Q: Which surface of the target does the binder cover? The target is a DRBM domain-containing protein from Agaricomycetes, and the binder is a nanobody.

Target: MANEGTVLLNNWLQARNRVTSLSWEESTTGPRHSPQWTSVCKIDGQDYGRGTGAQKHLARDIAAKAALERLIQESE

Starting nanobody: QVQLQESGGGLVQAGGSLRLSCAASGTSGRVIFMGWYRQAPGKERELVAGIIGRTTIFYADSVKGRFTISRDNAKNTVYLQMNSLKPEDTAVYYCAVMQLSGRRGLELYQYWGQGTQVTVSS

The predicted pose of the binder on its target:
């Protein structure tokens, strides 16, 4: 059940014809053999959510959950 | 703490209808998803229909026009009306609730019902 935040975000955006507003900015820190990923979820180029994790998809999922919460709060 | 009680499955002939219900208890402040997944034998679980936030409704392409999701907020219950059922709709249907909680409301917790069998015969 990983990636449910990303799935929900995509569906929310798709319902509004806004999937193309989504982009990502990613980076790593820490040792090369055990990096910490940071993903920033951007909507229309603005930071909407941030997440960190041992794998990129985990960082993205956290960022997507945060972005979705903010989008829901702004529009609903 | 969140508990989901599903009902409404069963055996029905193709073209028939069923209505699934899922009553949720123990939810805390920030439910962001209520909906239904299904899993047919030998296949992965797939999202069927859901309510995201307060007003956003999603349907899988395979069920659009045939299935309708609704919610009764007073009963904390989500419903799936399934019309024009086809044998390919045969699956175990799972209610799912996802809520944000924890520090700053950023932890997503997922809760699943036990599943209800829907069998559509030709």
């Amino acid at each position: 059940m990983a990636n449910e935040g990303t799935v929900l975000l995509n569906n929310w955006l798709q319902a509004r014809n806004r999937v193309t507003s989504l982009s990502w900015e990613e980076s790593t820190t820490g040792p090369r053999h055990s990096p910490q990923w940071t993903s920033v979820c951007k909507i229309d180029g603005q930071d909407y959510g941030r997440g960190t994790g041992a794998q990129k998809h985990l960082a993205r999922d956290i960022a997507a959950k945060a972005a979705l919460e903010r989008l829901i709060q702004e529009s609903e | 703490q969140v508990q989901l009680q599903e009902s409404g499955g069963g055996l029905v002939q193709a073209g028939g209808s069923l209505r699934l219900s899922c009553a949720a208890s123990g939810t805390s402040g920030r439910v962001i998803f209520m909906g239904w997944y299904r899993q047919a034998p030998g296949k992965e679980r797939e999202l069927v229909a859901g309510i995201i936030g307060r007003t956003t409704i999603f349907y899988a392409d395979s069920v659009k026009g045939r299935f309708t999701i609704s919610r009764d907020n007073a009963k904390n219950t989500v419903y799936l009306q399934m019309n024009s059922l086809k044998p390919e709709d045969t699956a175990v249907y799972y209610c799912a609730v996802m809520q944000l909680s924890g520090r700053r409301g950023l932890e997503l917790y997922q809760y699943w019902g036990q599943g209800t069998q829907v069998t559509v015969s030709s």

A: It covers a mostly helical face, with residues numbered sequentially along each chain. Target L8, W12, L68 and I72 form a hydrophobic patch, bordered by E4, N11, R16, K65, E69 and the terminal E76. All structures and outcomes here are computed, not measured.

Q: The first trial swaps two CDR2 residues, G53→S/T56→S. Is predicted binding up, down or flat?

A: Down. Binder G53 only grazes target I72 and E76, while T56 rests on target W12 and hydrogen-bonds to R16. The variant has no reliable pose. Crowding at 53 or the missing methyl at 56 could be responsible.

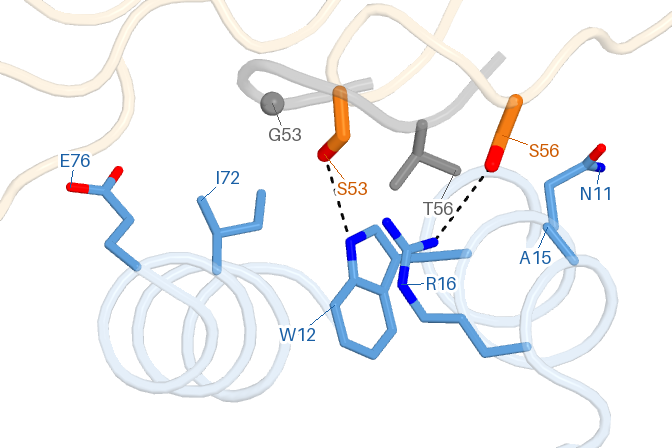
G53→S/T56→S near target W12, R16, I72 and E76, with old side chains gray, new ones orange and target residues blue. These views use one predicted model apiece and draw its polar contacts as dashes; the description keeps to bonds found in a majority of the models.

Q: With Q110→H in CDR3, does the modelled binder become less sticky?

A: No, about equally sticky. Glutamine brushes target M1 and E4, and histidine brushes E4 and K65, so little seems to change hands. Binder I52 also loses contact with target N11.

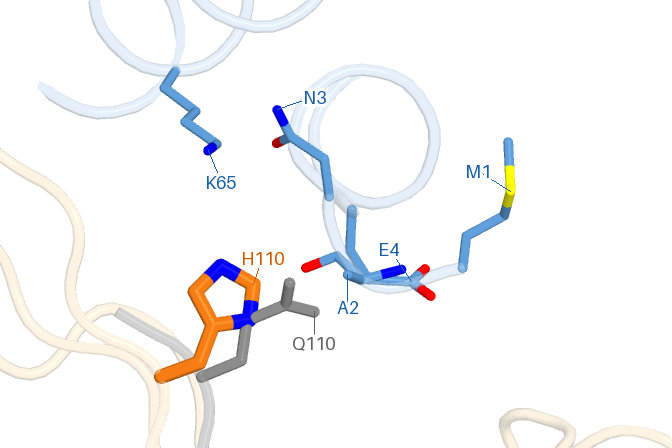
Q110→H near target M1, E4 and K65.

Q: How does F58→E in CDR2 affect predicted affinity?

A: It decreases. The phenylalanine lies against target N11, and with glutamate the model finds no convincing pose. A charge may be costly to bury here.

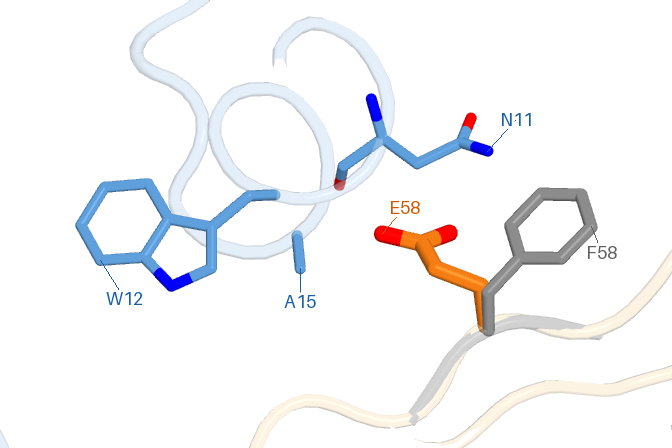
F58→E, laid onto the earlier pose, near target N11, W12 and A15.

Q: Does L100→Y in CDR3 tighten or loosen the modelled complex?

A: Neither, to any clear degree. Tyrosine leans on target E69 as leucine does, so the larger ring apparently adds nothing useful.

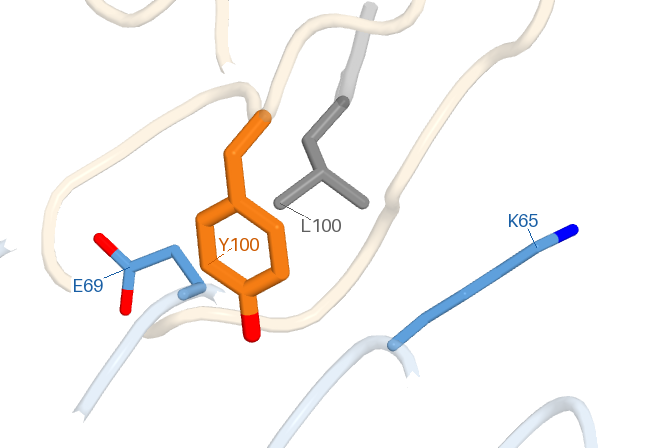
L100→Y beside target K65 and E69.

Q: Would ordering F58→Q give me a better predicted binder?

A: Yes, and it becomes the parent sequence. Glutamine keeps the contact with target N11, while binder I32 gains target L8 and binder L100 gains target K65. A neutral side chain smaller than the ring may let the nanobody settle differently.

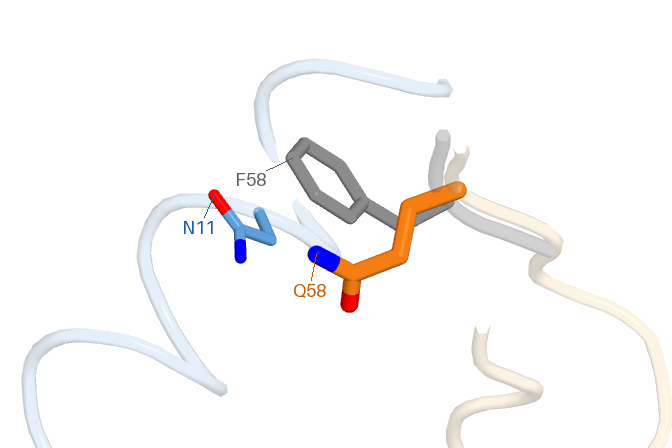
F58→Q beside target N11.

Q: For R30→K in CDR1, is computed binding up, down or flat?

A: Down. Arginine forms a salt bridge with target E69, which lysine hardly reaches. The charge is the same, but in this parent sequence arginine's length and broad tip probably matter.

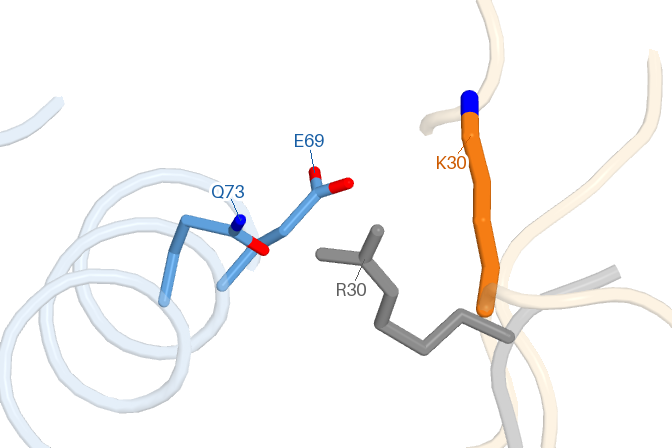
R30→K near target E69 and Q73.

Q: Is R30→S/L106→S predicted to be less sticky?

A: Yes, less sticky. Binder S30 touches target E69 but cannot form the salt bridge. In CDR3, L106 sits against target A66, whereas serine only skims I62. Either loss could contribute.

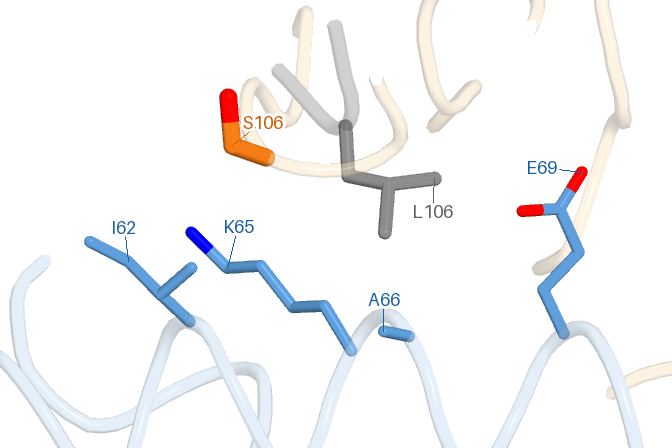
L106→S near target I62, K65, A66 and E69.

Q: What does L100→H do to predicted affinity?

A: It increases, and the swap joins the parent sequence. Leucine rests against target K65 and E69, while histidine both contacts E69 and hydrogen-bonds to it. That bond, which neither leucine nor tyrosine makes, plausibly explains the gain. Binder I32 shifts from target L8 to L68 and E69, binder M98 gains target L8, and binder R30 loses its salt bridge.

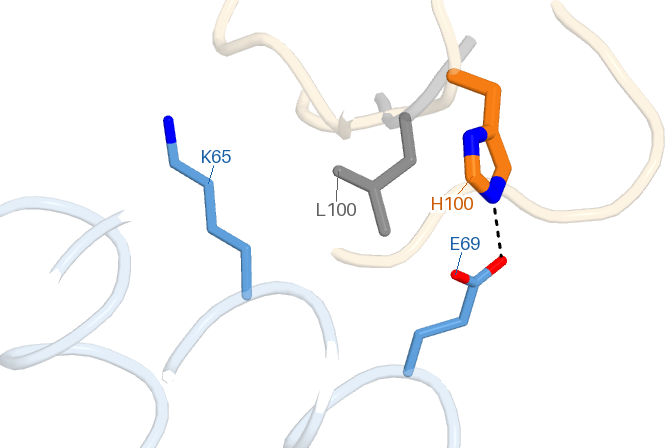
L100→H beside target K65 and E69.

Q: In this parent sequence, does Q110→H tighten or loosen the modelled complex?

A: It loosens it. Histidine keeps glutamine's contact with target E4 and adds a hydrogen bond to K65, and binder Y37 gains one to target E4. These contacts do not explain the decline, but a swap that is neutral in one background can evidently cost in another.

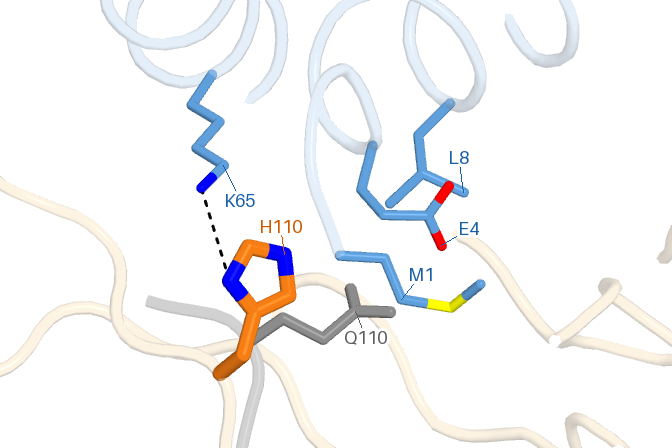
Q110→H near target E4 and K65.

Q: Would I32→V in CDR1 give me a better predicted binder?

A: No, a far worse one. Isoleucine nestles against target L68, E69 and I72, and with valine no dependable pose emerges. Losing just one carbon may leave a gap against the hydrophobic patch.

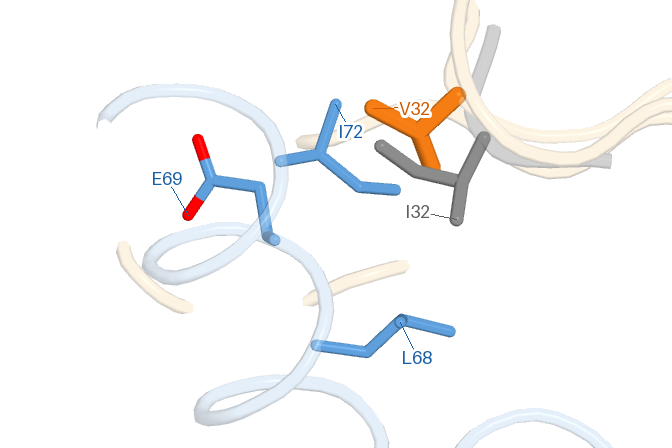
I32→V near target L68, E69 and I72.

Q: With R54→F/T55→I in CDR2, is predicted binding up, down or flat?

A: Sharply down. Binder R54 lies along target E76 and makes a backbone hydrogen bond with it, while T55 lightly touches target R16 and E76. The variant has no trustworthy pose. Two hydrophobic side chains may suit this charged edge poorly, though their effects cannot be separated.

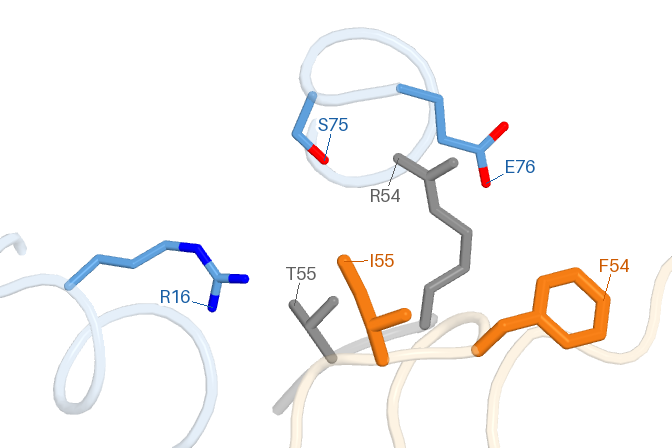
R54→F/T55→I near target R16, S75 and E76.

Q: Does R30→K/Q58→F make the modelled binder less sticky?

A: No, stickier, and both swaps are carried forward. With its salt bridge already gone, binder position 30 merely brushes target Q73 as either residue. Position 58 keeps target N11, and binder W112 moves from target M1 to E4. Lysine may now have little to lose, but the contacts do not explain the gain, and neither swap can be credited alone.

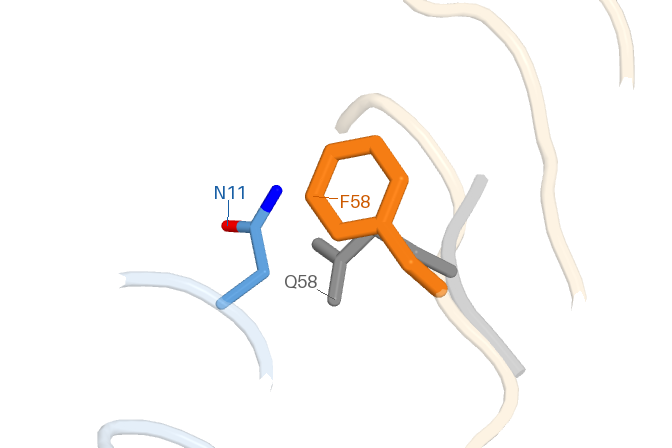
Q58→F beside target N11.

Q: How does Q110→E affect computed affinity?

A: It decreases greatly. Glutamate trades glutamine's contact with target E4 for a salt bridge to K65 and a hydrogen bond to the M1 backbone. Meanwhile, binder M98 loses target K65, and binder L108 loses both its backbone hydrogen bond to K65 and its contact with target E69. The new bridge may draw K65 away from its CDR3 partners, and E4 may repel the added charge.

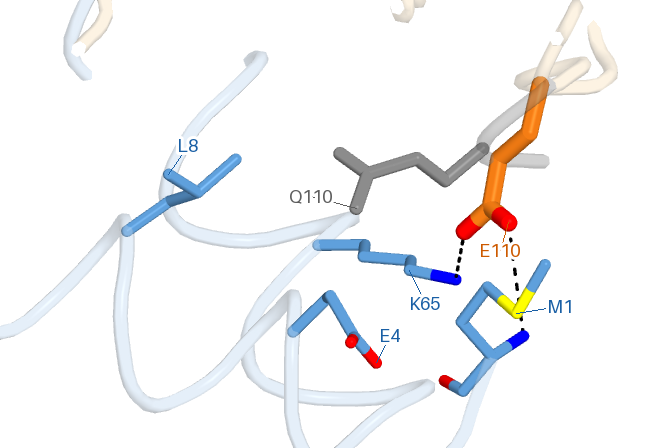
Q110→E near target M1, E4 and K65.

Q: Does F58→I tighten or loosen the modelled complex?

A: It tightens it, giving a new parent sequence. Isoleucine keeps the contact with target N11, and binder T55 gains a backbone hydrogen bond to target E76. A more compact neutral side chain may help CDR2 seat itself.

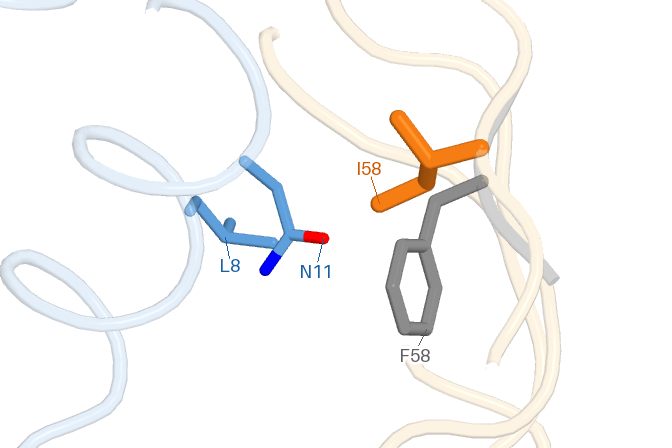
F58→I near target L8 and N11.

Q: Would ordering T55→H/T56→D give me a better predicted binder?

A: No, a worse one. Binder D56 stays on target W12, adds a hydrogen bond to it, and turns threonine's hydrogen bond with R16 into a salt bridge. But H55 loses threonine's hydrogen bonding to target E76, and binder I32 leaves target I72. The losses may outweigh the gains, though neither swap is tested alone.

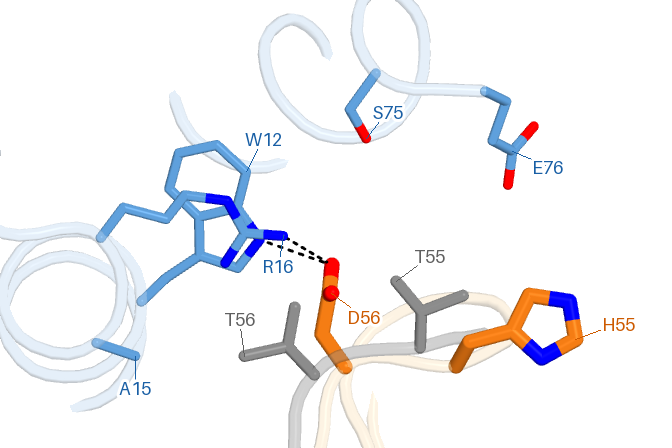
T55→H/T56→D near target W12, R16 and E76.

Q: For R54→Y, is predicted binding up, down or flat?

A: Down. Tyrosine keeps the contact and backbone hydrogen bond with target E76, and also reaches I72. The likely cost is removing a positive charge beside the acidic end of the target.

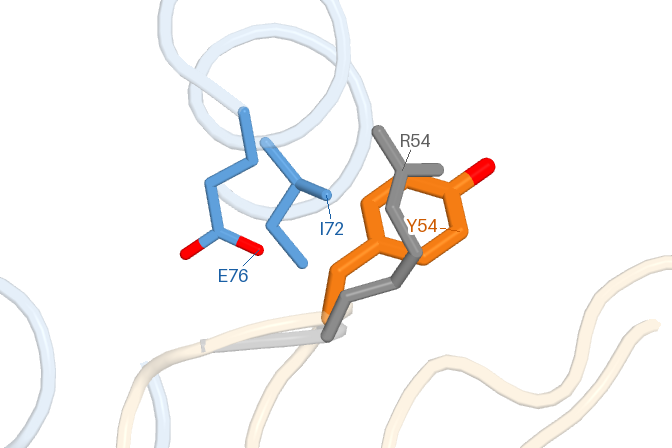
R54→Y beside target I72 and E76.

Q: Is T55→Y less sticky in the model?

A: No, about equally sticky. Tyrosine gives up threonine's side-chain hydrogen bond to target E76 but keeps the backbone one and rests against that residue, which may compensate. Binder I32 loses target L68. The parent sequence keeps threonine.

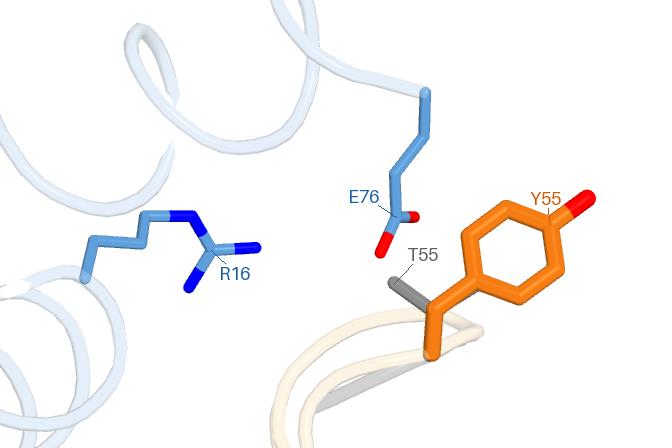
T55→Y near target R16 and E76.

Q: What does F33→I/I58→T do to predicted affinity?

A: It decreases greatly, and the nanobody adopts a different pose. In CDR1, F33 covers target L8, whereas I33 ends up against K65 and E69. Binder T58 has no lasting contact to replace isoleucine's with target N11. Both positions may help set the orientation, but this pair cannot show which matters more.

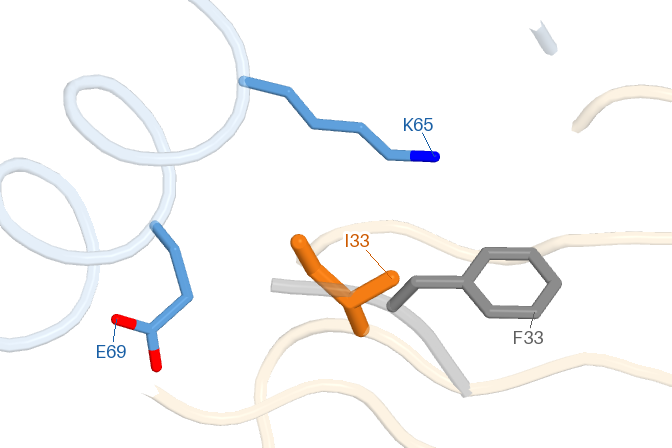
F33→I near target K65 and E69, with the old binder laid onto the new pose.

Q: Which design comes out best overall?

A: The one carrying R30→K/F58→I/L100→H. It is predicted to bind far better than the start, and its interface is modelled with confidence.

Final nanobody: QVQLQESGGGLVQAGGSLRLSCAASGTSGKVIFMGWYRQAPGKERELVAGIIGRTTIIYADSVKGRFTISRDNAKNTVYLQMNSLKPEDTAVYYCAVMQHSGRRGLELYQYWGQGTQVTVSS

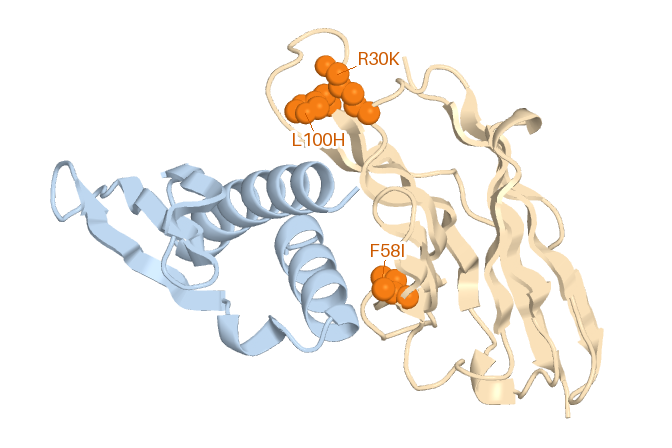
The final complex, with the target pale blue, the binder pale orange and side chains that differ from the start as orange spheres.

Q: What does this target want from a binder?

A: The predictions favor substantial hydrophobic side chains over target L8, W12, L68 and I72, supplied by binder I32, F33 and I52, with M98 alongside. Binder I52 and M98 are never swapped, so their roles rest on contacts alone. Against target N11, binder position 58 does best with neutral, compact isoleucine.

Around the rim, they favor binder H100 hydrogen-bonding to target E69, R54 and either T55 or Y55 at target E76, and T56 against target W12 and R16. Neutral Q110 suits target E4, with binder L108 holding K65. Binder position 30 seems to need arginine only while it bridges to target E69.

The predictions discourage shortening binder I32, replacing R54 with an aromatic residue, placing glutamate at 58 or 110, and adding a polar bond at the expense of the contacts around it.